A worked example: redesigning a small binder against a DUF2442 domain

The surface at the centre of this example is an exposed strand on the target, with a tryptophan and a leucine-bearing helix close by. It offers a binder three things: a strand edge to pair with, greasy patches to pack against, and a few charged or polar side chains around them. The target is a bacterial DUF2442 domain-containing protein, and the binder is a 90-residue minibinder.

Target sequence: MTTLQTEIQIAKAQNVTVTDDSLTVDLTDGRTISVPLAWYPRLVHSTPQERNNWRLIGNGEGIHWPDLDEDLSVEGLLLGRPSGESQRSFQRWLDERAQRSKQS
Starting binder sequence: DEDEDAAVRVLEGNALAMEFPKKDGGTLILIMPKEALEELDDDNKRRKRRFFRLFRRLLREEGVDLEEDDAEEDFRKTIEIFREYLRRLQ

The two are predicted to dock like this:
């Protein structure tokens, strides 16, 4: 018997805050989760505007950032899982961002 | 009365969850990888002071009452439990 499974069953996000150091998610059951931002490289490499443009998906079971094409699940946060993105995929995303910044 | 201290739970992937009560009755779950706490393992007092400063700020912003609940002492005990756990895994 594990208490972790019970906690996952009632986990829905209602608010998200991103700082330079952490991703913090308020859950509907009164819990607040804080994880290191470094676990999510796309969030680390985002602007404040992009970080703030999040939306809940799956009735609060997940969080989506359209500007970053990034999805996180509350289950994954509670289990302590960092980004599963491959380094190749992340590098490709970085390259695309660098090309956009060339218009200066 | 030798009950387990439930302040720390081990997660898959070598992460730890620490729980702190908030003033409003909610709970803060602070999740960090073991590597983050290894920076506190040694004689690097500057890094330890920086870590505790940022940690105290996070707790206050989330509504954890550091002055009434001895949260700093509880945090230090939690860190020591985690460091001991990491030593056993080696």
């Amino acid at each position: 018997m594990t208490t972790l499974q019970t906690e996952i069953q009632i986990a829905k996000a209602q608010n998200v805050t991103v700082t330079d150091d952490s991703l913090t998610v308020d859950l509907t059951d009164g819990r607040t989760i804080s994880v290191p931002l470094a676990w999510y490289p796309r969030l680390v490499h985002s602007t404040p505007q992009e970080r703030n443009n999040w939306r809940l998906i799956g009735n609060g079971e997940g969080i989506h950032w359209p500007d970053l094409d990034e999805d996180l699940s509350v289950e994954g946060l509670l289990l302590g899982r960092p980004s599963g993105e491959s380094q190749r995929s992340f590098q490709r995303w970085l390259d695309e961002r660098a090309q956009r910044s060339k218009q200066s | 009365d030798e009950d387990e201290d439930a302040a720390v739970r081990v997660l898959e992937g070598n992460a730890l969850a620490m729980e702190f009560p908030k003033k409003d009755g909610g709970t803060l779950i602070l999740i960090m990888p073991k590597e983050a706490l290894e920076e506190l393992d040694d004689d690097n007092k500057r890094r330890k002071r920086r870590f505790f400063r940022l940690f105290r700020r996070l707790l206050r912003e989330e509504g954890v009452d550091l002055e009434e609940d001895d949260a700093e002492e509880d945090f230090r005990k939690t860190i020591e439990i985690f460091r001991e756990y990491l030593r056993r895994l080696q």

Every structure and every outcome below is computed, inferred from how a structure prediction judges the interface, and nothing has been measured.

In the starting design, the binder's third strand runs along the target strand from G30 to P36. The backbones of binder residues T27, I29 and I31 hydrogen-bond with target residues G30, T32 and S34. Side chains fill in around this pairing: L28 packs against T32, I29 against R31, and I31 against I33, V35 and W39. Binder P33 sits against P36 and W39, A15 also meets W39, and L11 covers L79. At the edges, binder E12 forms a salt bridge with R81 and K22 hydrogen-bonds to T32, while binder E62 lies near target D26, a pairing of like charges.

The first mutant is A15M, on the binder's second strand. Annotation for the binder: A15M is predicted to make it bind the target worse, so the starting design remains the best design so far. The original alanine is a small side chain resting on target W39. Methionine is longer, and the prediction does not settle where it goes. The likely reason is size: there may be little spare room beside the tryptophan.

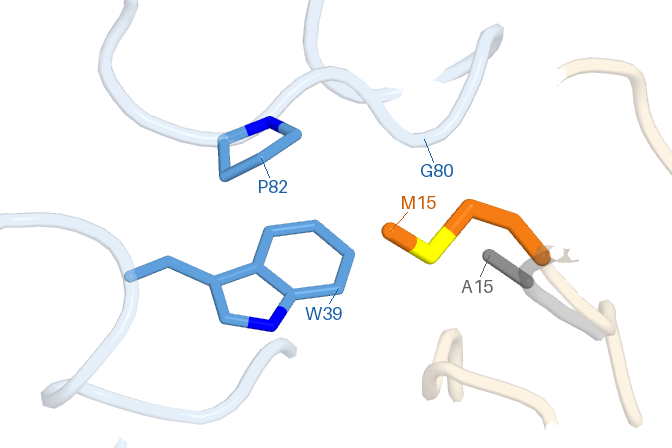
Close-up of A15M, with the old side chain in gray, the new one in orange and the target's W39, G80 and P82 in blue. Dashes in these pictures mark polar contacts in a single prediction; a bond that most other predictions lack is treated as absent in the text.

The next mutant is G26L, at the start of the binder's third strand. In the event of G26L, affinity for the target will probably decrease, and the mutation is not kept. G26 only grazes target G30, one glycine beside another. Leucine brings a bulky side chain to this spot, and its placement is left uncertain. Crowding is a reasonable inference.

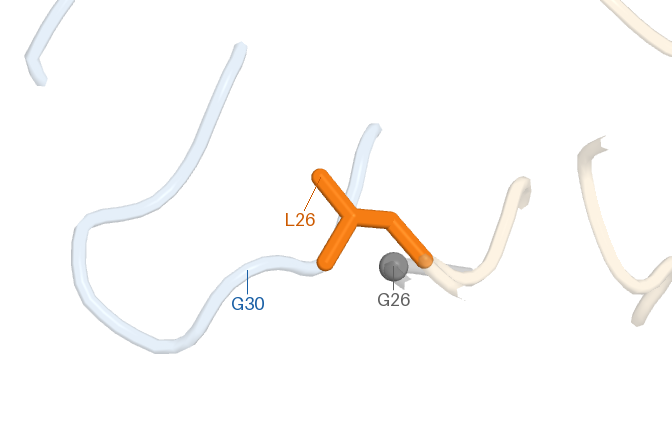
Close-up of G26L beside the target's G30.

G26H/I29N changes two positions on the same strand. If you make G26H/I29N in this binder, predicted binding to the target goes down by a large margin, and the best design so far stands. I29 packs its greasy side chain on target R31, while its backbone bonds with T32 and S34. Neither new side chain has a dependable position in the model. Asparagine is polar and a poor substitute for isoleucine's packing, which may contribute, but the pair does not show how the loss divides between the two mutations.

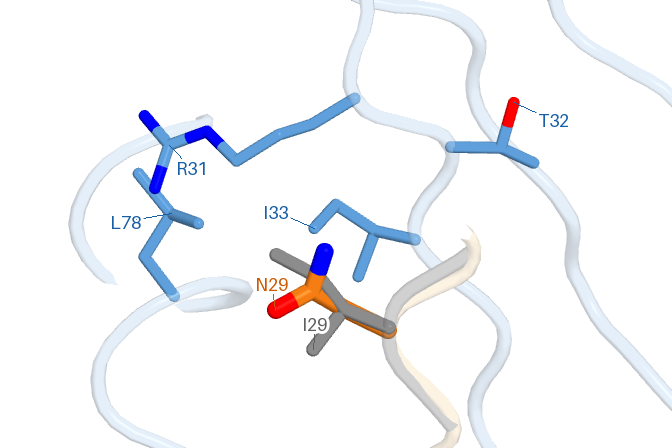
Close-up of I29N with the target's R31, T32, I33 and L78.

T27R/L28S alters the stretch between those two positions. The model suggests that T27R/L28S leaves affinity for the target lower than before, and neither mutation is carried forward. T27 contributes backbone hydrogen bonds with target G30 and T32, and L28 packs on T32. After the change, neither residue is placed reliably. Serine is smaller and more polar than leucine, so it probably offers T32 less to pack against, though the arginine may matter as much.

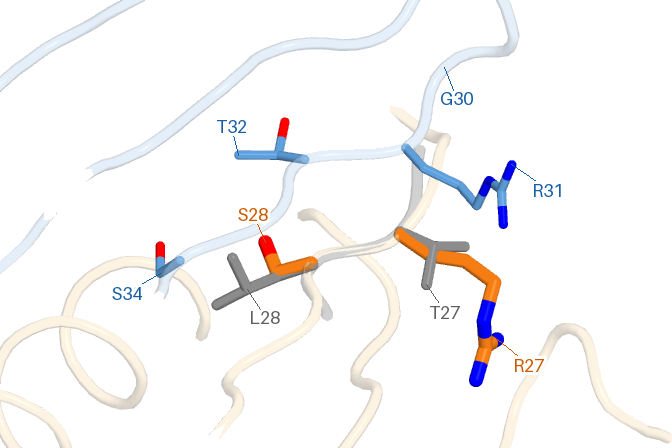
Close-up of T27R/L28S with the target's G30, R31, T32 and S34.

L11W/T27D joins a mutation on the binder's first strand to another at T27. As long as L11W/T27D is included, the binder is expected to underperform the best design so far by a wide margin, so both are dropped. L11 packs on target L79, and T27 again supplies backbone bonds to G30 and T32. The model gives no trustworthy position for either replacement. Tryptophan is much larger than leucine and may not fit the space by L79, but the aspartate could equally be to blame.

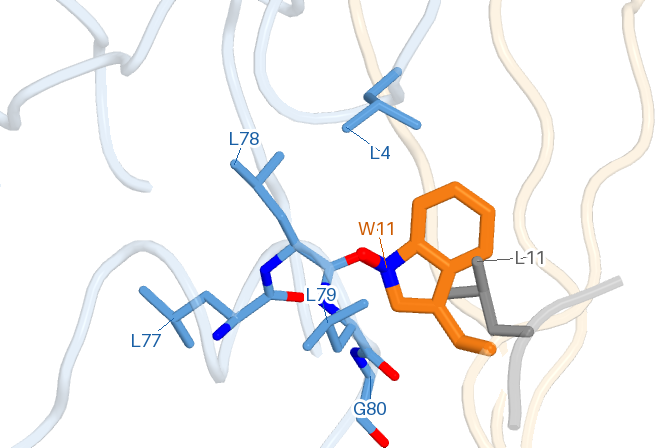
Close-up of L11W with the target's L4, L77, L78, L79 and G80.

A7V/L54R pairs a mutation on the first strand with one on the binder's first helix. The A7V/L54R variant is likely to bind the target more avidly than the best design so far, and it takes over that role, with both mutations carried forward. Residue 7 has no lasting contact with the target before or after. Residue 54 lies at the edge of target D21 in both versions. Arginine does put a positive charge near that aspartate, a plausible source of benefit, but the two mutations were not separated.

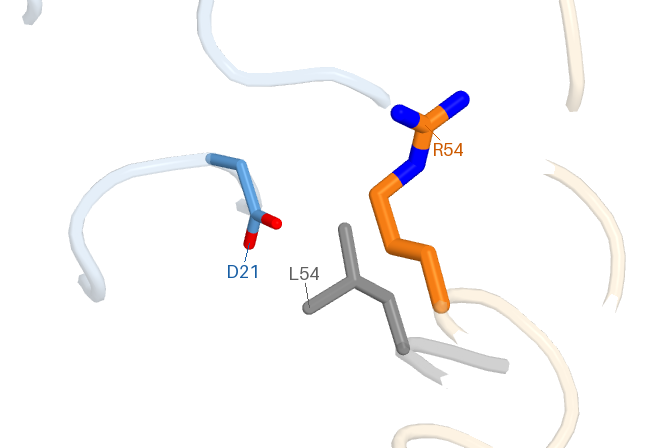
Close-up of L54R beside the target's D21.

P33F/R54H changes the loop after the third strand and returns to position 54. Annotation for the binder: P33F/R54H is predicted to make it bind the target far worse, so P33 and R54 stay. P33 packs on target P36 and W39, and R54 skirts D21. The poses of the new phenylalanine and histidine are both unclear. Histidine carries less positive charge than arginine, which could weaken any attraction to D21, but the share owed to each mutation is unknown.

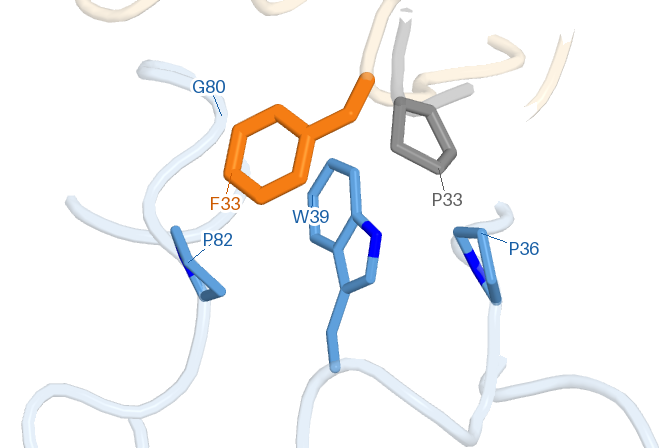
Close-up of P33F with the target's P36, W39, G80 and P82.

R54K tests position 54 alone. In the event of R54K, affinity for the target will probably stay put, and the best design so far keeps its arginine. Lysine, like arginine, makes only slight contact with target D21. Both carry a positive charge, which probably explains why they are interchangeable here.

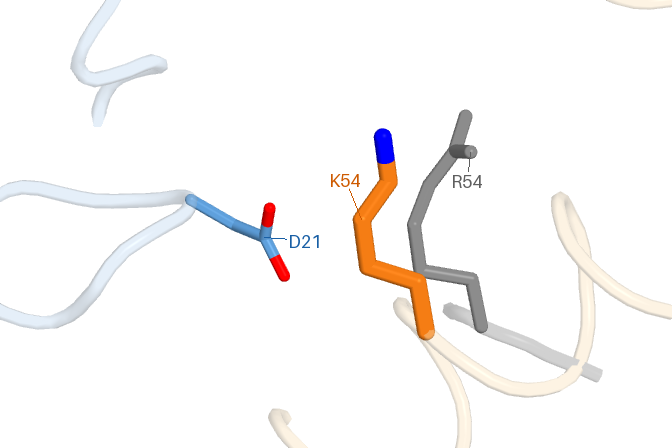
Close-up of R54K beside the target's D21.

I31V/L58A trims one side chain on the third strand and one on the first helix. If you make I31V/L58A in this binder, predicted binding to the target goes down, and both original residues are retained. V31 keeps the contacts of I31 with target I33, V35 and W39, along with the backbone bonding to S34, and adds P36. L11 and I29 also gain packing, on G80 and I33. At position 58, however, leucine's light touch on S22 and S34 disappears with alanine. That loss may matter, but the pair leaves it unproven.

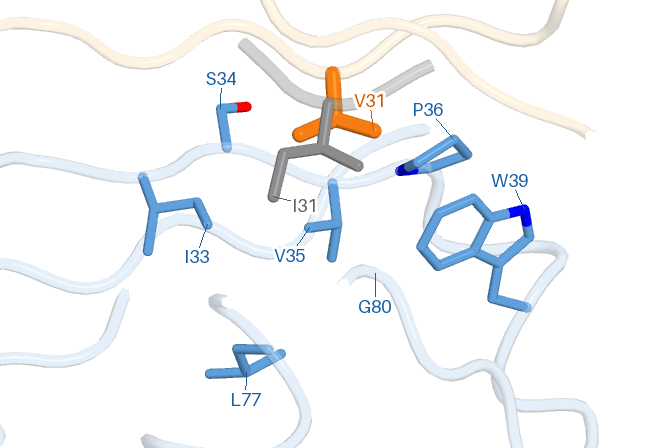
Close-up of I31V with the target's I33, S34, V35, P36, W39, L77 and G80.

L11M changes the first-strand leucine by itself. The model suggests that L11M leaves affinity for the target lower than before, so L11 remains. Methionine still packs on target L79 and reaches G80 as well. On contacts alone it should do no worse, so they do not explain the result.

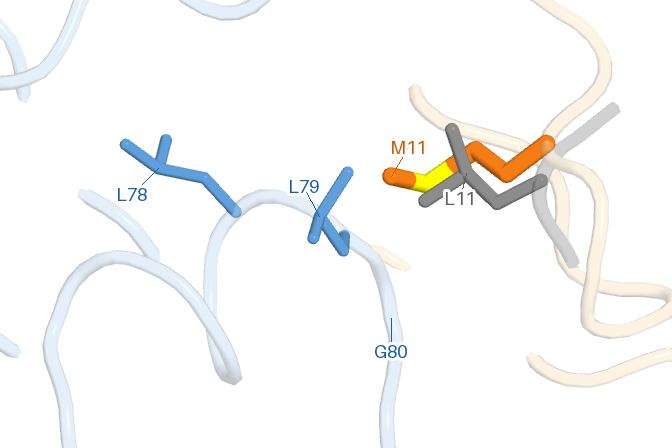
Close-up of L11M with the target's L78, L79 and G80.

L58V makes a smaller cut at position 58 than alanine did. As long as L58V is included, the binder is expected to outbind the best design so far, and it becomes the new one. Valine touches target S22 and S34 as lightly as leucine did. The change appears around it: R54 now hydrogen-bonds to S22 and to the backbone of S34, and I29 packs on I33. The new polar contacts of R54 are a likely source of the gain.

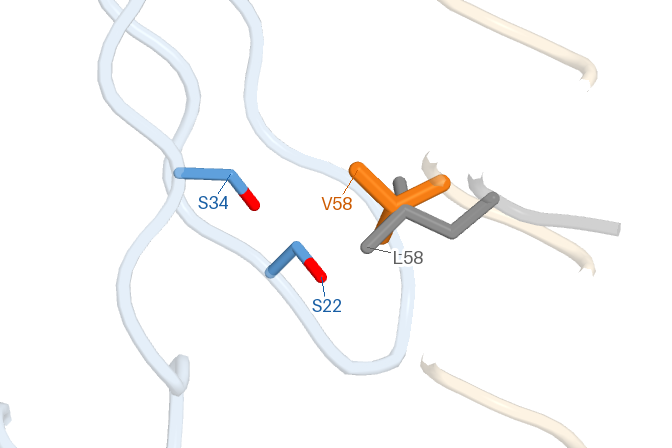
Close-up of L58V with the target's S22 and S34.

F20L is a mutation on the second strand, at a residue with no steady contact with the target. The F20L variant is likely to bind the target less avidly than the best design so far, so F20 is kept. Leucine makes no contact either, but I29 loses its packing on target I33. The smaller side chain may support the neighbouring structure less well, an indirect effect that the contacts only hint at.

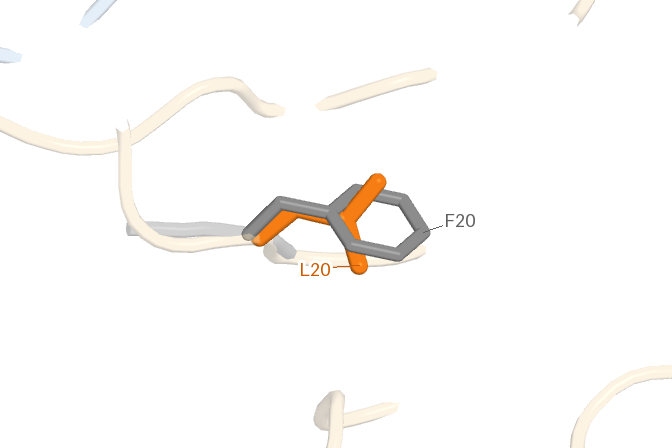
Close-up of F20L, with no target residue near enough to be drawn.

V58K puts a long, charged side chain at position 58. Annotation for the binder: V58K is predicted to make it bind the target worse, and valine stays. Lysine hydrogen-bonds to target S22, T24 and S34, where valine made only light contact. In exchange, R54 loses its packing on D21 and its hydrogen bonds to S22 and the backbone of S34. Two positive side chains probably compete for the same small area.

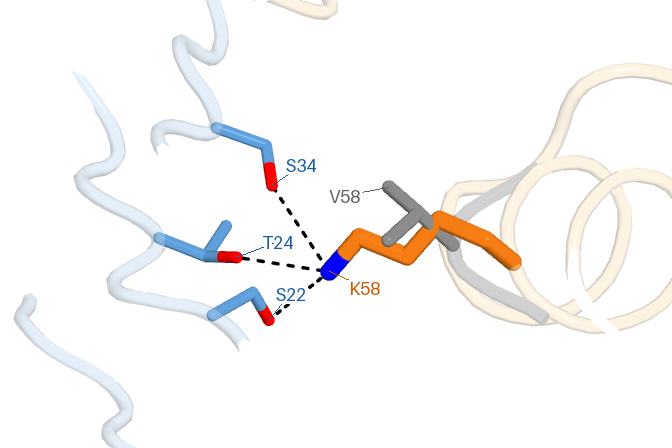
Close-up of V58K with the target's S22, T24 and S34.

E19A removes a charged side chain from the second strand, away from the target. In the event of E19A, affinity for the target will probably decrease, so E19 is retained. Neither residue contacts the target steadily. Even so, I29 loses I33, P33 loses P36, and R54 loses its bond to the backbone of S34. The effect seems to be indirect, and its route is not clear.

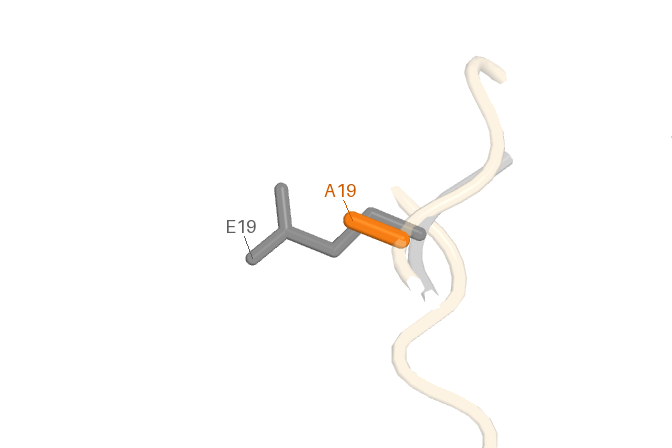
Close-up of E19A, with no target residue near enough to be drawn.

D74L replaces a charged residue with a greasy one on the binder's second helix. If you make D74L in this binder, predicted binding to the target goes up, and the mutation is carried forward in the best design so far. Neither aspartate nor leucine has a steady contact with the target, so the interface offers no explanation.

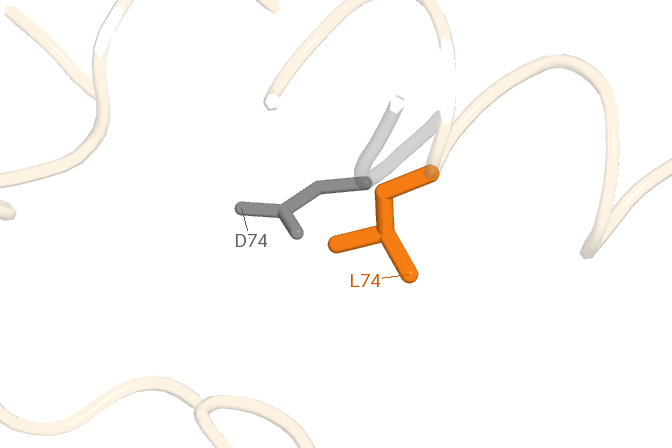
Close-up of D74L, with no target residue near enough to be drawn.

L30Q/V58M changes the third strand and position 58 together. The model suggests that L30Q/V58M leaves affinity for the target far lower than before, and neither mutation is kept. Q30 hydrogen-bonds to the side chain and backbone of target S34, which L30 merely brushed. M58 touches only S22. Meanwhile I31 loses its packing on S34, and R54 loses its hydrogen bonds to S22 and the S34 backbone. Losing those established contacts may outweigh the new ones, though the pair cannot say which mutation is responsible.

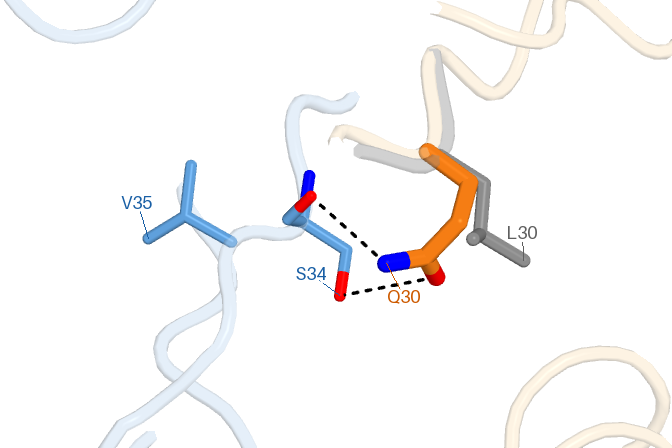
Close-up of L30Q with the target's S34 and V35.

The overall best is therefore the D74L design, which carries A7V, L54R, L58V and D74L, and is predicted to bind far better than the starting design.

Final binder sequence: DEDEDAVVRVLEGNALAMEFPKKDGGTLILIMPKEALEELDDDNKRRKRRFFRRFRRVLREEGVDLEEDDAEELFRKTIEIFREYLRRLQ

It keeps the original strand pairing and greasy contacts. Its helix now adds R54, which packs on target D21 and P36 and hydrogen-bonds to S22, S34 and the backbone of V35, and R57, which forms a salt bridge with D21 and hydrogen-bonds to T19 and S22.

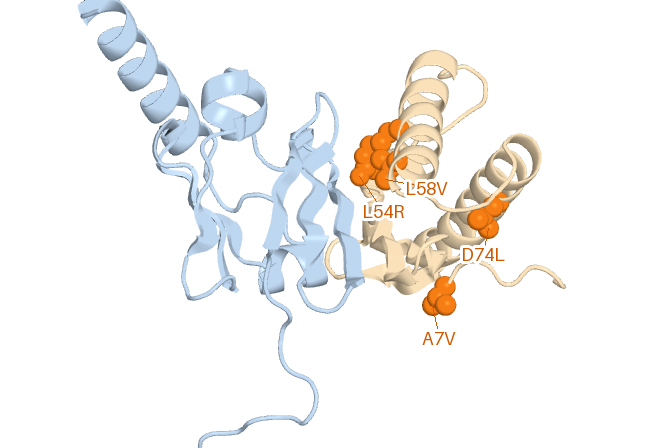
The whole final complex, with the target in pale blue, the binder in pale orange and the side chains that differ from the start as orange spheres.

Taken together, the predictions favor a binder that pairs a strand with target residues G30 to S34 and keeps greasy side chains at 29 and 31, facing R31, I33, V35 and W39. Position 11 favors leucine against L79; methionine does worse, and tryptophan fared badly in company with T27D. Position 15 favors something small beside W39, and position 26 favors glycine. Proline at 33 suits P36 and W39, though phenylalanine was tried only together with R54H. Near D21, S22 and S34, position 54 favors a positive charge: lysine matched arginine before L58V was added. Its neighbour at 58 favors valine, over leucine and lysine in direct comparisons, and with less certainty over alanine and methionine, which were tried only in pairs. What to avoid is bulk beside G30 or W39, and new polar contacts that cost R54 its own. Residues away from the target, such as F20, E19 and D74, deserve care too, since changing them shifts the prediction without touching the target. Binder E62 still sits near D26 with a like charge, a weakness that no mutant here addresses.